# Nanobody substitutions at the interface with Aquincola acylphosphatase

A tryptophan on a strand of the target, an acylphosphatase from Aquincola, marked the binding site. Beside it ran a helix bearing a valine, a leucine and two arginines. Every structure and outcome here reflects how a prediction model saw the interface, and none was measured in a lab.

Target sequence: MMMNLAAPVRPTPVLDDPPEHWCARVRGHLHGTGYCDACVQTARRIGLAGWARNRKDGSVEVALHGSVAQLLEMRRWLADGPALAEVRSIEWRQVSCTASTSSRFERRLMV

Starting nanobody (VHH): QVQLQESGGGLEQPGGSLRLSCATSGVTDDIEYTGWYRQAPGKQRELVATFFSGGSTIYADFVEGRFTISRDNAKNTVYLQMNGLRPEDTAVYYCHAVGRSRRSGLDLVYWGQGTQVTVSS

A model of the two together, with the target as the first chain:
Amino acid sequence: MMMNLAAPVRPTPVLDDPPEHWCARVRGHLHGTGYCDACVQTARRIGLAGWARNRKDGSVEVALHGSVAQLLEMRRWLADGPALAEVRSIEWRQVSCTASTSSRFERRLMV
Amino acid sequence: QVQLQESGGGLEQPGGSLRLSCATSGVTDDIEYTGWYRQAPGKQRELVATFFSGGSTIYADFVEGRFTISRDNAKNTVYLQMNGLRPEDTAVYYCHAVGRSRRSGLDLVYWGQGTQVTVSS
């Protein structure tokens, strides 16, 4: 209970939501739908750091850095994407190598 | 209100097994993420394994296939099955749950109190 009837209870100290680094590989009908650009705009709105890029095989690769709450908001968006996109699968990884050193979210060149 | 209660820790020998439980009480429908973290003395807290509400999982590299995270939806409990225990697995293990209330839009962030795992040499 966040509020008590008699007097305010001091909240139990909770640990912060530590930042994490998640990578996703999104597959489906994505190219030509605006998925990658919409992904960048959404990540920026949420406040995540990282990057997104198209891959030549038609997938979209995303690296995300932020709190678990922010990452979950982005994860919910990635499953749907913009209206024309059809997301068939997403492979998630927690990786050591993809975190951005900046606080920005960038679109990277296709590889 | 959501409460997390860890259990199942204890003393084991190298190569032994333990199953940790993270029981969730309260309104759990909006919980999307349950993770096990550990903290050894003098070390920073580190992720061990993650369970997403859709059933996908992520494991830290040091797990090396020895641990399995799972969920029993009927019991609102997430388990960490720990096999092949090593002395370096000695730590306090914490359950962490995160989601977003569909009713209020507020982020939901919870930690348990921790359960001690000790692996003797």
């Amino acid at each position: 209970m966040m509020m008590n009837l008699a007097a305010p209870v001091r909240p139990t100290p909770v640990l912060d939501d530590p930042p994490e680094h998640w990578c996703a590989r999104v597959r489906g009908h994505l190219h030509g739908t605006g998925y990658c650009d919409a992904c960048v705009q959404t990540a920026r709105r949420i406040g995540l750091a990282g990057w997104a890029r198209n891959r030549k095989d038609g997938s979209v690769e995303v690296a995300l850095h932020g709190s678990v709450a922010q990452l979950l908001e982005m994860r919910r968006w990635l499953a749907d994407g913009p209206a024309l996109a059809e997301v068939r699968s997403i492979e998630w990884r927690q990786v050591s190598c993809t975190a951005s050193t900046s606080s920005r979210f960038e679109r990277r060149l296709m590889v | 209100q959501v409460q997390l209660q860890e259990s199942g820790g204890g003393l084991e020998q190298p190569g032994g097994s333990l199953r940790l439980s993270c029981a969730t009480s309260g309104v759990t429908d909006d919980i999307e993420y349950t993770g096990w973290y550990r903290q050894a003395p003098g070390k920073q807290r580190e992720l061990v394994a993650t369970f997403f509400s859709g059933g996908s999982t992520i494991y830290a590299d040091f797990v090396e296939g020895r641990f399995t995270i799972s969920r029993d939806n009927a019991k609102n409990t997430v388990y960490l099955q720990m096999n092949g225990l090593r002395p370096e697995d000695t730590a306090v293990y914490y359950c962490h749950a995160v989601g977003r209330s569909r009713r209020s839009g507020l982020d939901l962030v919870y930690w348990g109190q921790g359960t001690q795992v000790t692996v003797s040499s």

Numbering is sequential along each chain and follows no antibody scheme. All substitutions were in the binder, and each mutant was built on and compared with the working design, the best one up to that point.

## The helix face and neighbouring strands

The first mutant was V98F/G99V/R103G, all in CDR3. Val98 had packed on target Val68, Ala69 and Leu72, Gly99 had grazed Leu72, and Arg103 had no steady partner. The combination was computed to be strongly unfavorable, and no reliable pose emerged. Larger side chains at 98 and 99 may have crowded the helix.

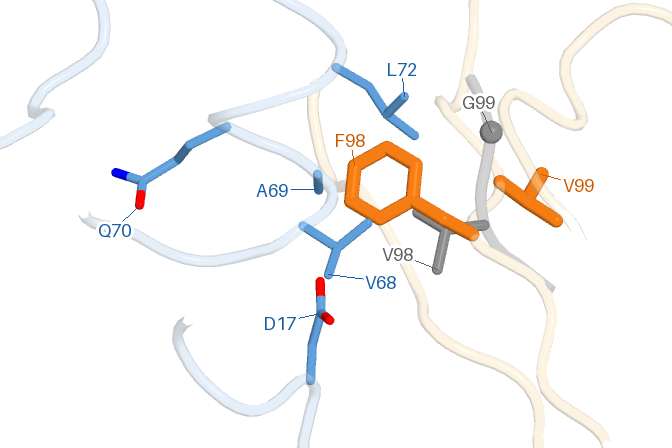
V98F/G99V overlaid on the earlier pose, with old side chains gray, new ones orange, and target Asp17, Val68, Ala69 and Leu72 blue. These views use one predicted model apiece and draw its polar contacts as dashes; the text counts only contacts that most of the models share.

Y33W/F52S changed two aromatics that lay against target Trp22 and Leu72. Tyr33 in CDR1 had also touched target Val68 and hydrogen-bonded to Glu20, while Phe52 in CDR2 reached target Arg75. The pair was expected to hurt. The binder could not be placed confidently, perhaps because serine left the hydrophobic patch uncovered or tryptophan fitted it poorly.

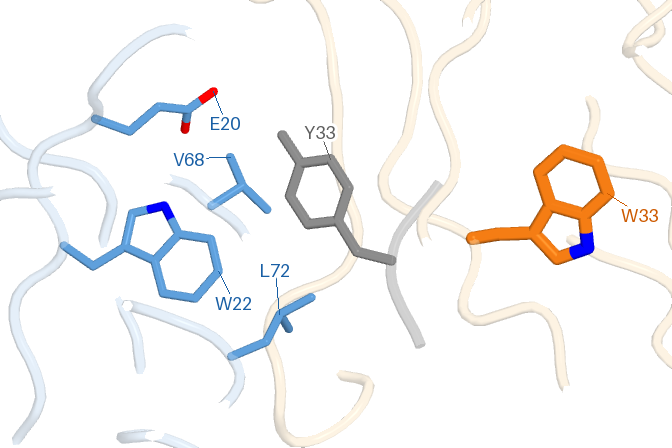
Y33W overlaid on the earlier pose near target Glu20, Trp22, Val68 and Leu72.

S56R/I58F/V98P/V109F spanned CDR2 and CDR3. Ser56 had hydrogen-bonded to target Arg75, Ile58 had lain along target Trp92, Arg93 and Gln94, Val98 had met the helix, and Val109 had touched target Asp17. The modelled interaction got much weaker. The new contacts were unresolved, but an arginine facing Arg75 was one plausible cost.

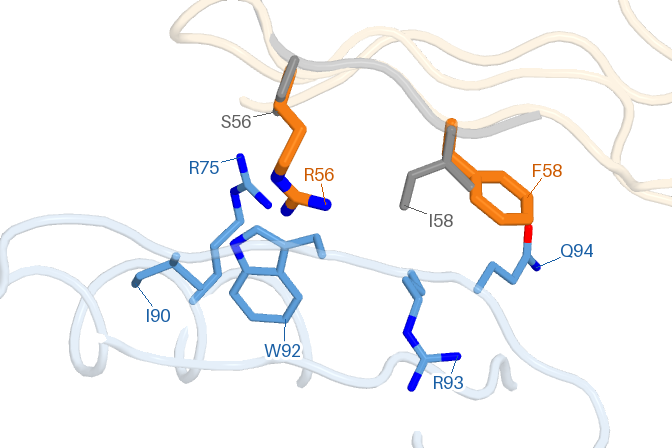
I58F/S56R overlaid on the earlier pose near target Arg75, Trp92, Arg93 and Gln94.

E32D/V98I made conservative substitutions at Val98 and at CDR1's Glu32, which had touched target Leu72 and formed a salt bridge with Arg76. They were predicted to destabilize the complex severely, leaving no trustworthy pose. The shorter acid may have missed its partner, or isoleucine may have lacked room against the helix.

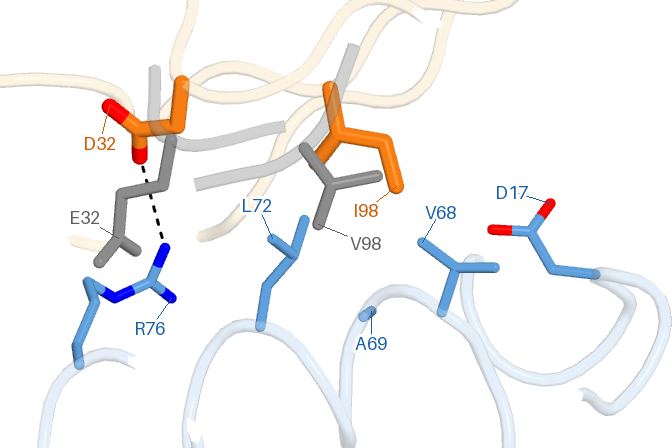
V98I/E32D with target Val68, Ala69, Leu72 and Arg76.

Y33V/F52V/I58S/V109N replaced both rings over target Trp22, the isoleucine on the Trp92 strand and the valine beside Asp17. This mutant was predicted to be very harmful. Its placement was uncertain, probably because so much nonpolar surface went at once.

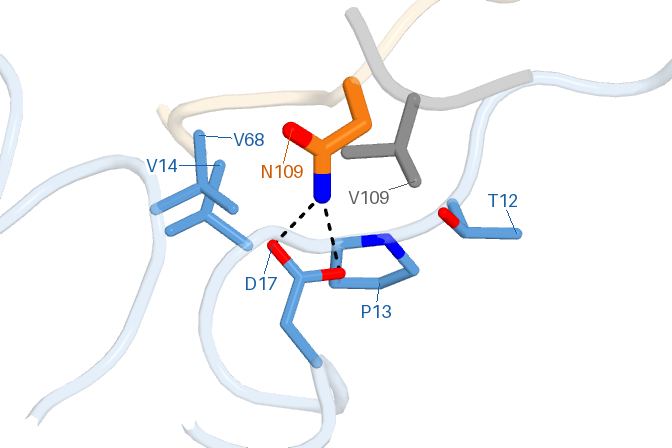
V109N with target Thr12, Pro13, Val14 and Asp17.

In F52D/I58F/V98M/G99Y, Ile58 had faced the target's Trp92 strand, and the other three residues had bordered target Leu72. The set was expected to hurt badly and gave no dependable structure. A charge in place of Phe52 and extra bulk in CDR3 were both possible causes.

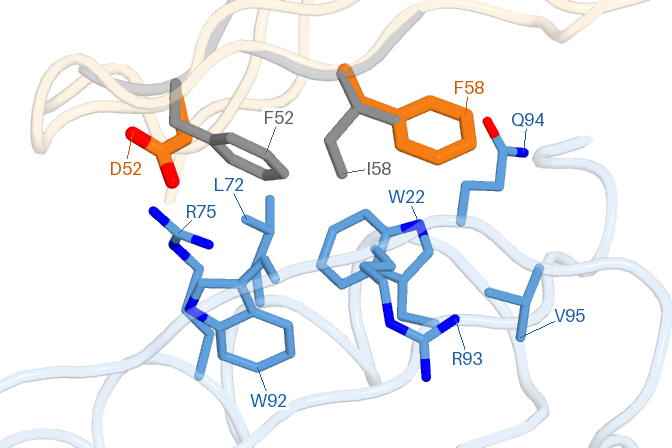
I58F/F52D overlaid on the earlier pose near target Trp22, Leu72, Arg75 and Trp92.

S56Y/V98W put aromatics where serine had bonded to target Arg75 and valine had rested on Val68, Ala69 and Leu72. The computed effect was highly unfavorable. No clear pose formed, as with every earlier replacement of Val98, which suggested a tight space there, although that residue was never changed alone.

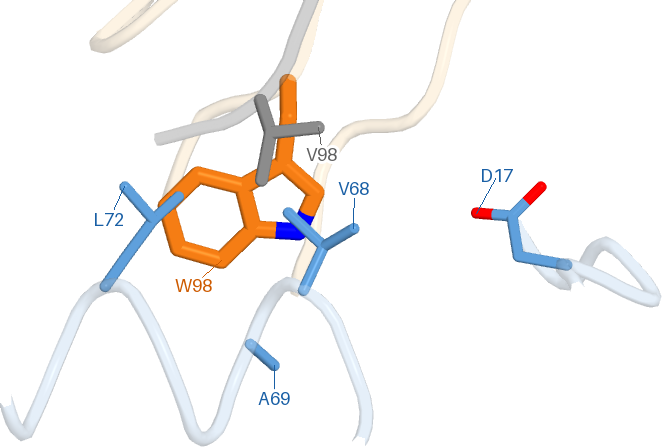
V98W with target Asp17, Val68, Ala69 and Leu72.

## Around target Glu20 and Trp22

Y33F/H96Y/D107N removed the hydroxyl of Tyr33, the partner of target Glu20. In CDR3, His96 had hydrogen-bonded to target Asp17, and Asp107 had touched target Ala69. A large destabilization of the complex was predicted. The geometry was left in doubt, and disturbing two bonds to target acids together may have contributed.

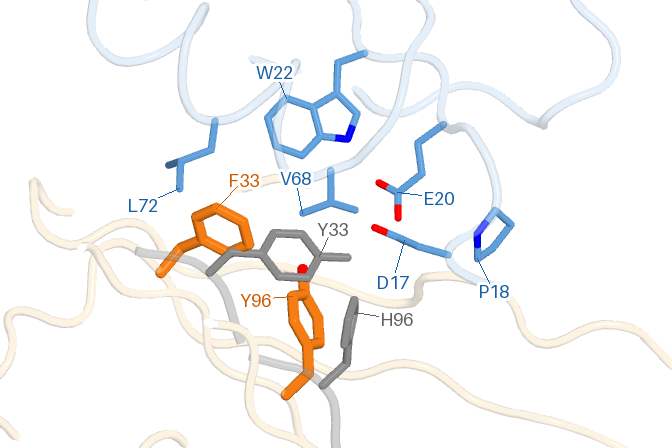
Y33F/H96Y with target Asp17, Glu20, Trp22 and Val68.

Y33L/T34I/S56D/D107Y altered the tyrosine between target Glu20 and Trp22, the serine at Arg75 and the aspartate at Ala69. The binder's Thr34 had made no lasting contact. The mutant was predicted to be harmless but no more helpful, so it was not carried forward.

In a shifted pose, Leu33 kept target Trp22 and Leu72 but lost Glu20 and Val68. Asp56 formed a salt bridge with target Arg75, Tyr107 covered target Ala69 and Leu72, and Ile34 found no partner. Ile58 gained target Trp22, while Val98 lost target Ala69. Gains and losses seemed to cancel.

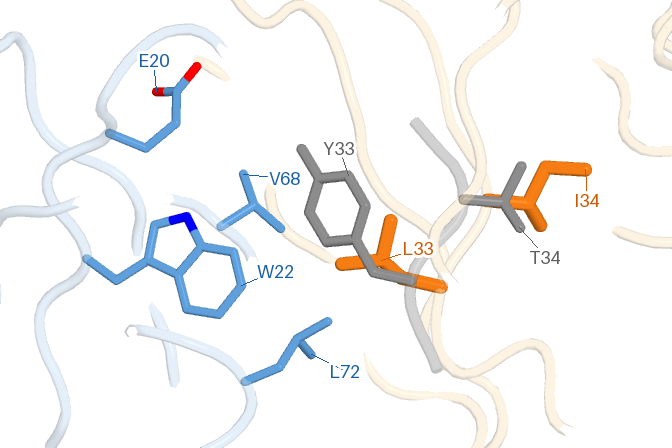
Y33L/T34I with target Glu20, Trp22, Val68 and Leu72.

Y33I/F52A exchanged the two rings on target Trp22 and Leu72 for aliphatic side chains. The modelled interaction became far weaker, with no settled pose. Alanine was probably too small to cover the patch, though isoleucine's branching near the backbone could also have mattered.

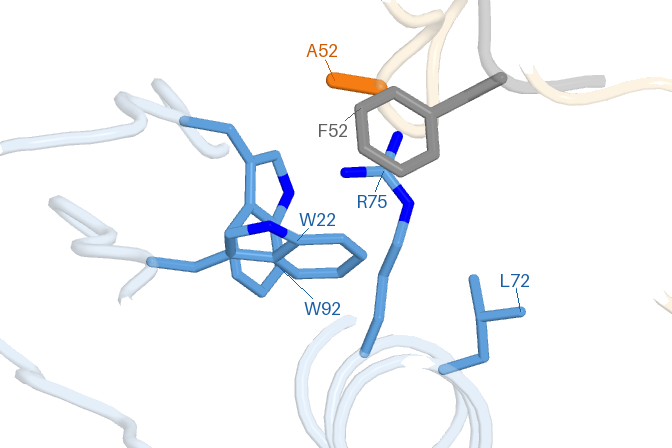
F52A overlaid on the earlier pose near target Trp22, Leu72, Arg75 and Trp92.

F52Q/S56E/V98F changed both CDR2 neighbours of target Arg75, along with the valine against the helix. It was computed to be very unfavorable, and its contacts could not be read. Any attraction between the new glutamate and Arg75 was presumably outweighed by losing Phe52 or enlarging Val98.

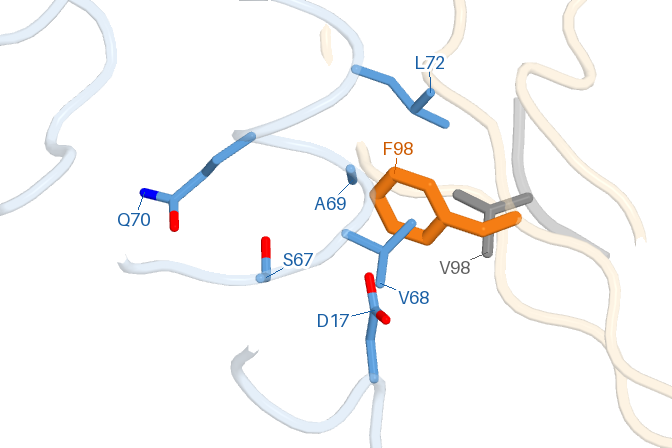
V98F overlaid on the earlier pose near target Asp17, Val68, Ala69 and Leu72.

## The helix arginines and CDR3

D30I/E32Q/I58L/D107Y involved all three loops. Asp30 had no regular partner, Glu32 had paired with target Arg76, Ile58 had lined the target's Trp92 strand, and Asp107 had met target Ala69. The mutant was predicted to be harmful and yielded no firm pose. Losing the salt bridge was a likely cost, since the other Glu32 mutant had also fared poorly.

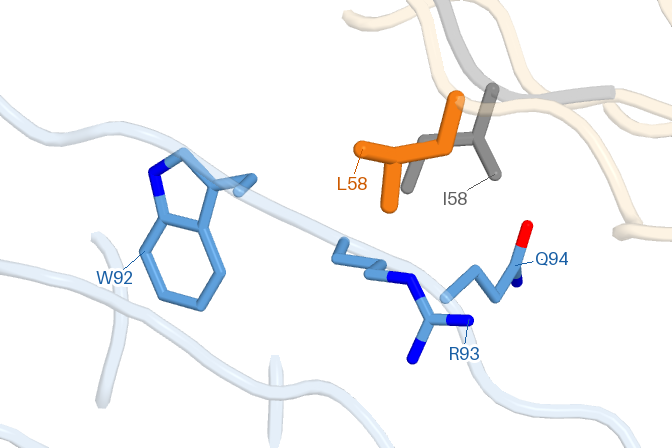
I58L with target Trp92, Arg93 and Gln94.

G54D/S56D/D107Y/L108Y replaced the serine at target Arg75 and the aspartate at Ala69, plus the binder's Gly54 and Leu108, which had no steady contacts. It was predicted to stabilize the complex and became the working design.

The pose shifted, and Asp54 and Asp56 both formed salt bridges with target Arg75. Tyr107 lay on target Ala69, Leu72 and Glu73, while Tyr108 hydrogen-bonded to target Arg10 and packed against it and Pro11. Framework Trp111 lost target Leu15. Because S56D/D107Y had appeared in a neutral mutant, the second acid or Tyr108 may have made the difference, but the accompanying substitutions differed too.

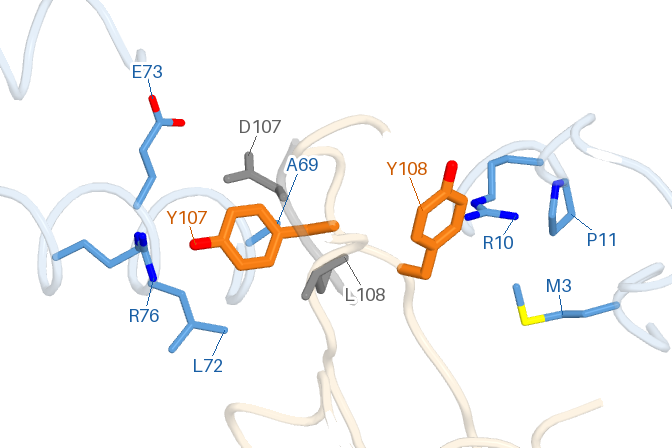
D107Y/L108Y with target Arg10, Pro11, Ala69, Leu72 and Glu73.

F52T/Y107M/Y108L removed the rings lying on target Trp22, on the helix around Ala69, and on Arg10 and Pro11, respectively. This was expected to hurt greatly. No convincing arrangement was found, consistent with broad aromatic packing having supported the interface.

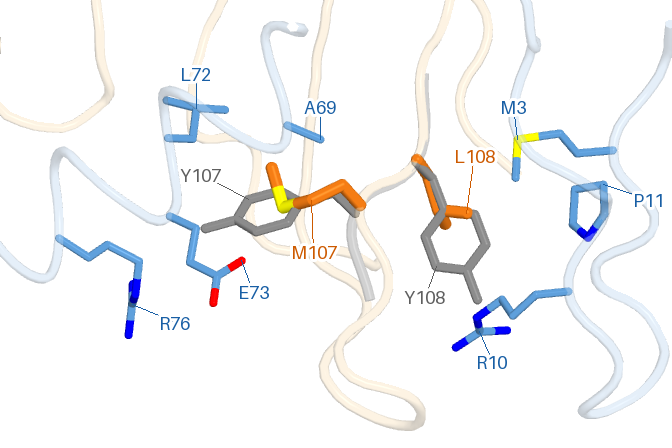
Y107M/Y108L overlaid on the earlier pose near target Arg10, Pro11, Ala69 and Leu72.

## The target's Trp92 strand

I58L/L106A changed Ile58, which by then touched target Trp92 and Gln94, and CDR3's Leu106, which had no consistent contact. The modelled interaction got stronger, and both substitutions were kept. Leu58 reached target Arg93 as well as Trp92 and Gln94, while Tyr107 lost its packing on target Glu73. Leucine may have followed the strand better, although I58L had also been part of an unfavorable mutant. Ala106 had no partner, so contacts could not explain any share it had.

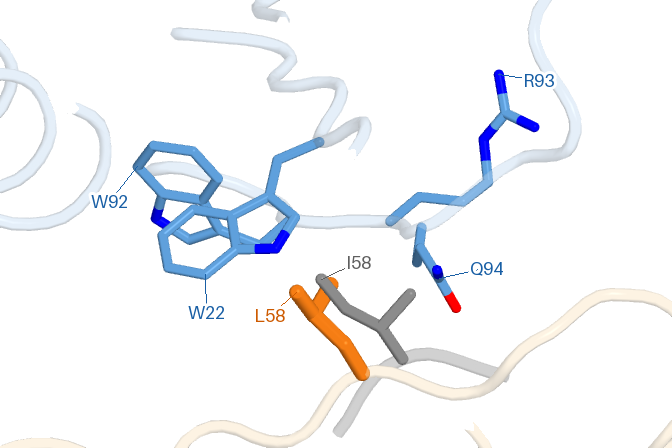
I58L with target Trp22, Trp92, Arg93 and Gln94.

L58E/Y59W/Y110F replaced that strand-facing leucine, its neighbour Tyr59, which lacked a steady contact, and CDR3's Tyr110, which had rested on target Pro11. The prediction was that it would be very harmful, and the pose was unreliable. Despite the nearby target Arg93, glutamate was probably a poor match for a position that worked through packing.

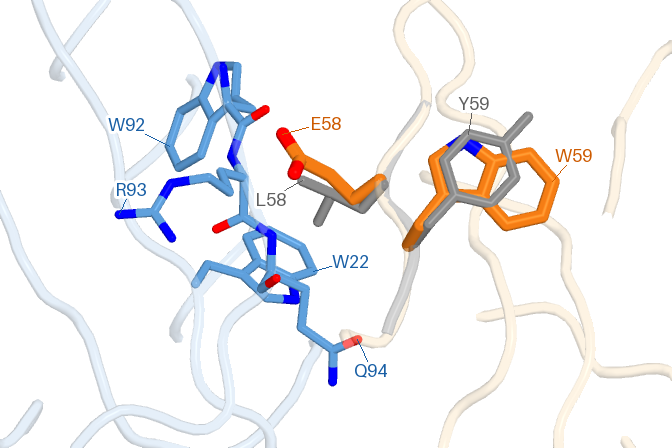
L58E/Y59W overlaid on the earlier pose near target Trp22, Trp92, Arg93 and Gln94.

## The target's N-terminal loop

In D30I/Y33L/V109S, Asp30 had no stable contact, Tyr33 had bonded to target Glu20 and covered Trp22, Val68 and Leu72, and Val109 had touched target Thr12, Val14 and Asp17. The mutant was computed to be favorable and was carried forward.

Ser109 hydrogen-bonded to target Asp17 and paired backbone to backbone with Thr12. Leu33 retained target Trp22 and Leu72, and Ile30 remained unengaged. In the framework, Val2 gained packing and a backbone hydrogen bond with target Val9, and Gln5 met target Ala6. Meanwhile the binder's His96, Val98 and Trp111 lost target Asp17, Leu72 and Pro18, respectively. Closer pairing with the loop may have outweighed these losses, though no substitution was tested alone.

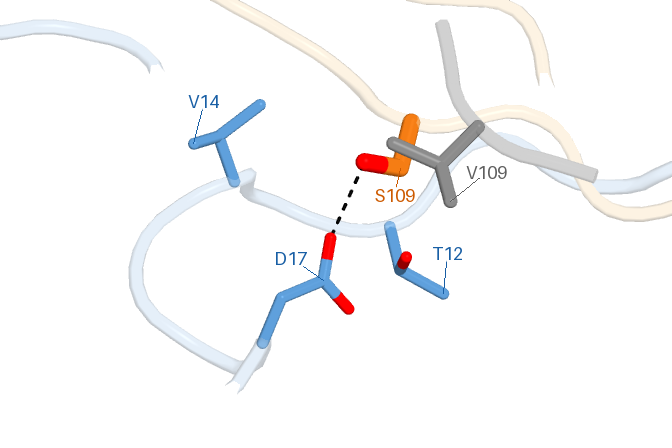
V109S with target Thr12, Val14 and Asp17.

## The whole interface

That mutant was the best design overall, carrying D30I/Y33L/G54D/S56D/I58L/L106A/D107Y/L108Y/V109S. Its interface was modelled with confidence and was computed to be far more favorable than the starting one.

Final sequence: QVQLQESGGGLEQPGGSLRLSCATSGVTDIIELTGWYRQAPGKQRELVATFFSDGDTLYADFVEGRFTISRDNAKNTVYLQMNGLRPEDTAVYYCHAVGRSRRSGAYYSYWGQGTQVTVSS

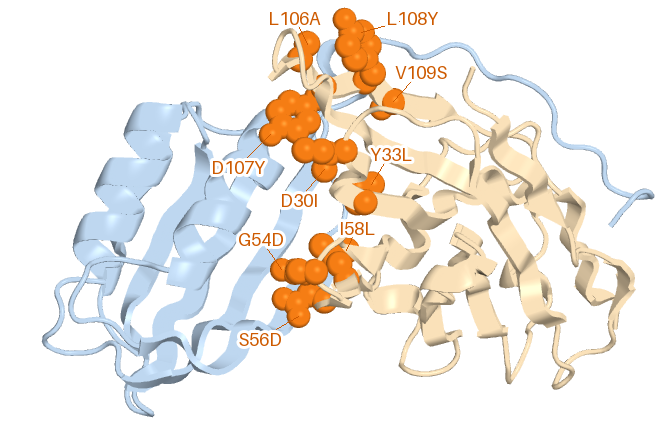
The final complex, with the target pale blue, the binder pale orange and side chains that differ from the start as orange spheres.

The predictions favored a hydrophobic centre over target Trp22, Val68 and Leu72, supplied by the binder's Phe52, a compact Val98, and leucine or tyrosine at 33. Around it they favored acids facing the helix arginines: Asp54 and Asp56 for target Arg75, and Glu32 for target Arg76. Leu58 suited the target's Trp92 strand and Tyr107 its helix, while Tyr108, Ser109 and Tyr110 offered rings and hydrogen bonds to its N-terminal loop.

The predictions went against every mutant that replaced Phe52, Val98 or Glu32, and every one with an aromatic, polar or charged residue at binder position 58. Those were the choices to avoid, with the caution that all of them were judged alongside other substitutions.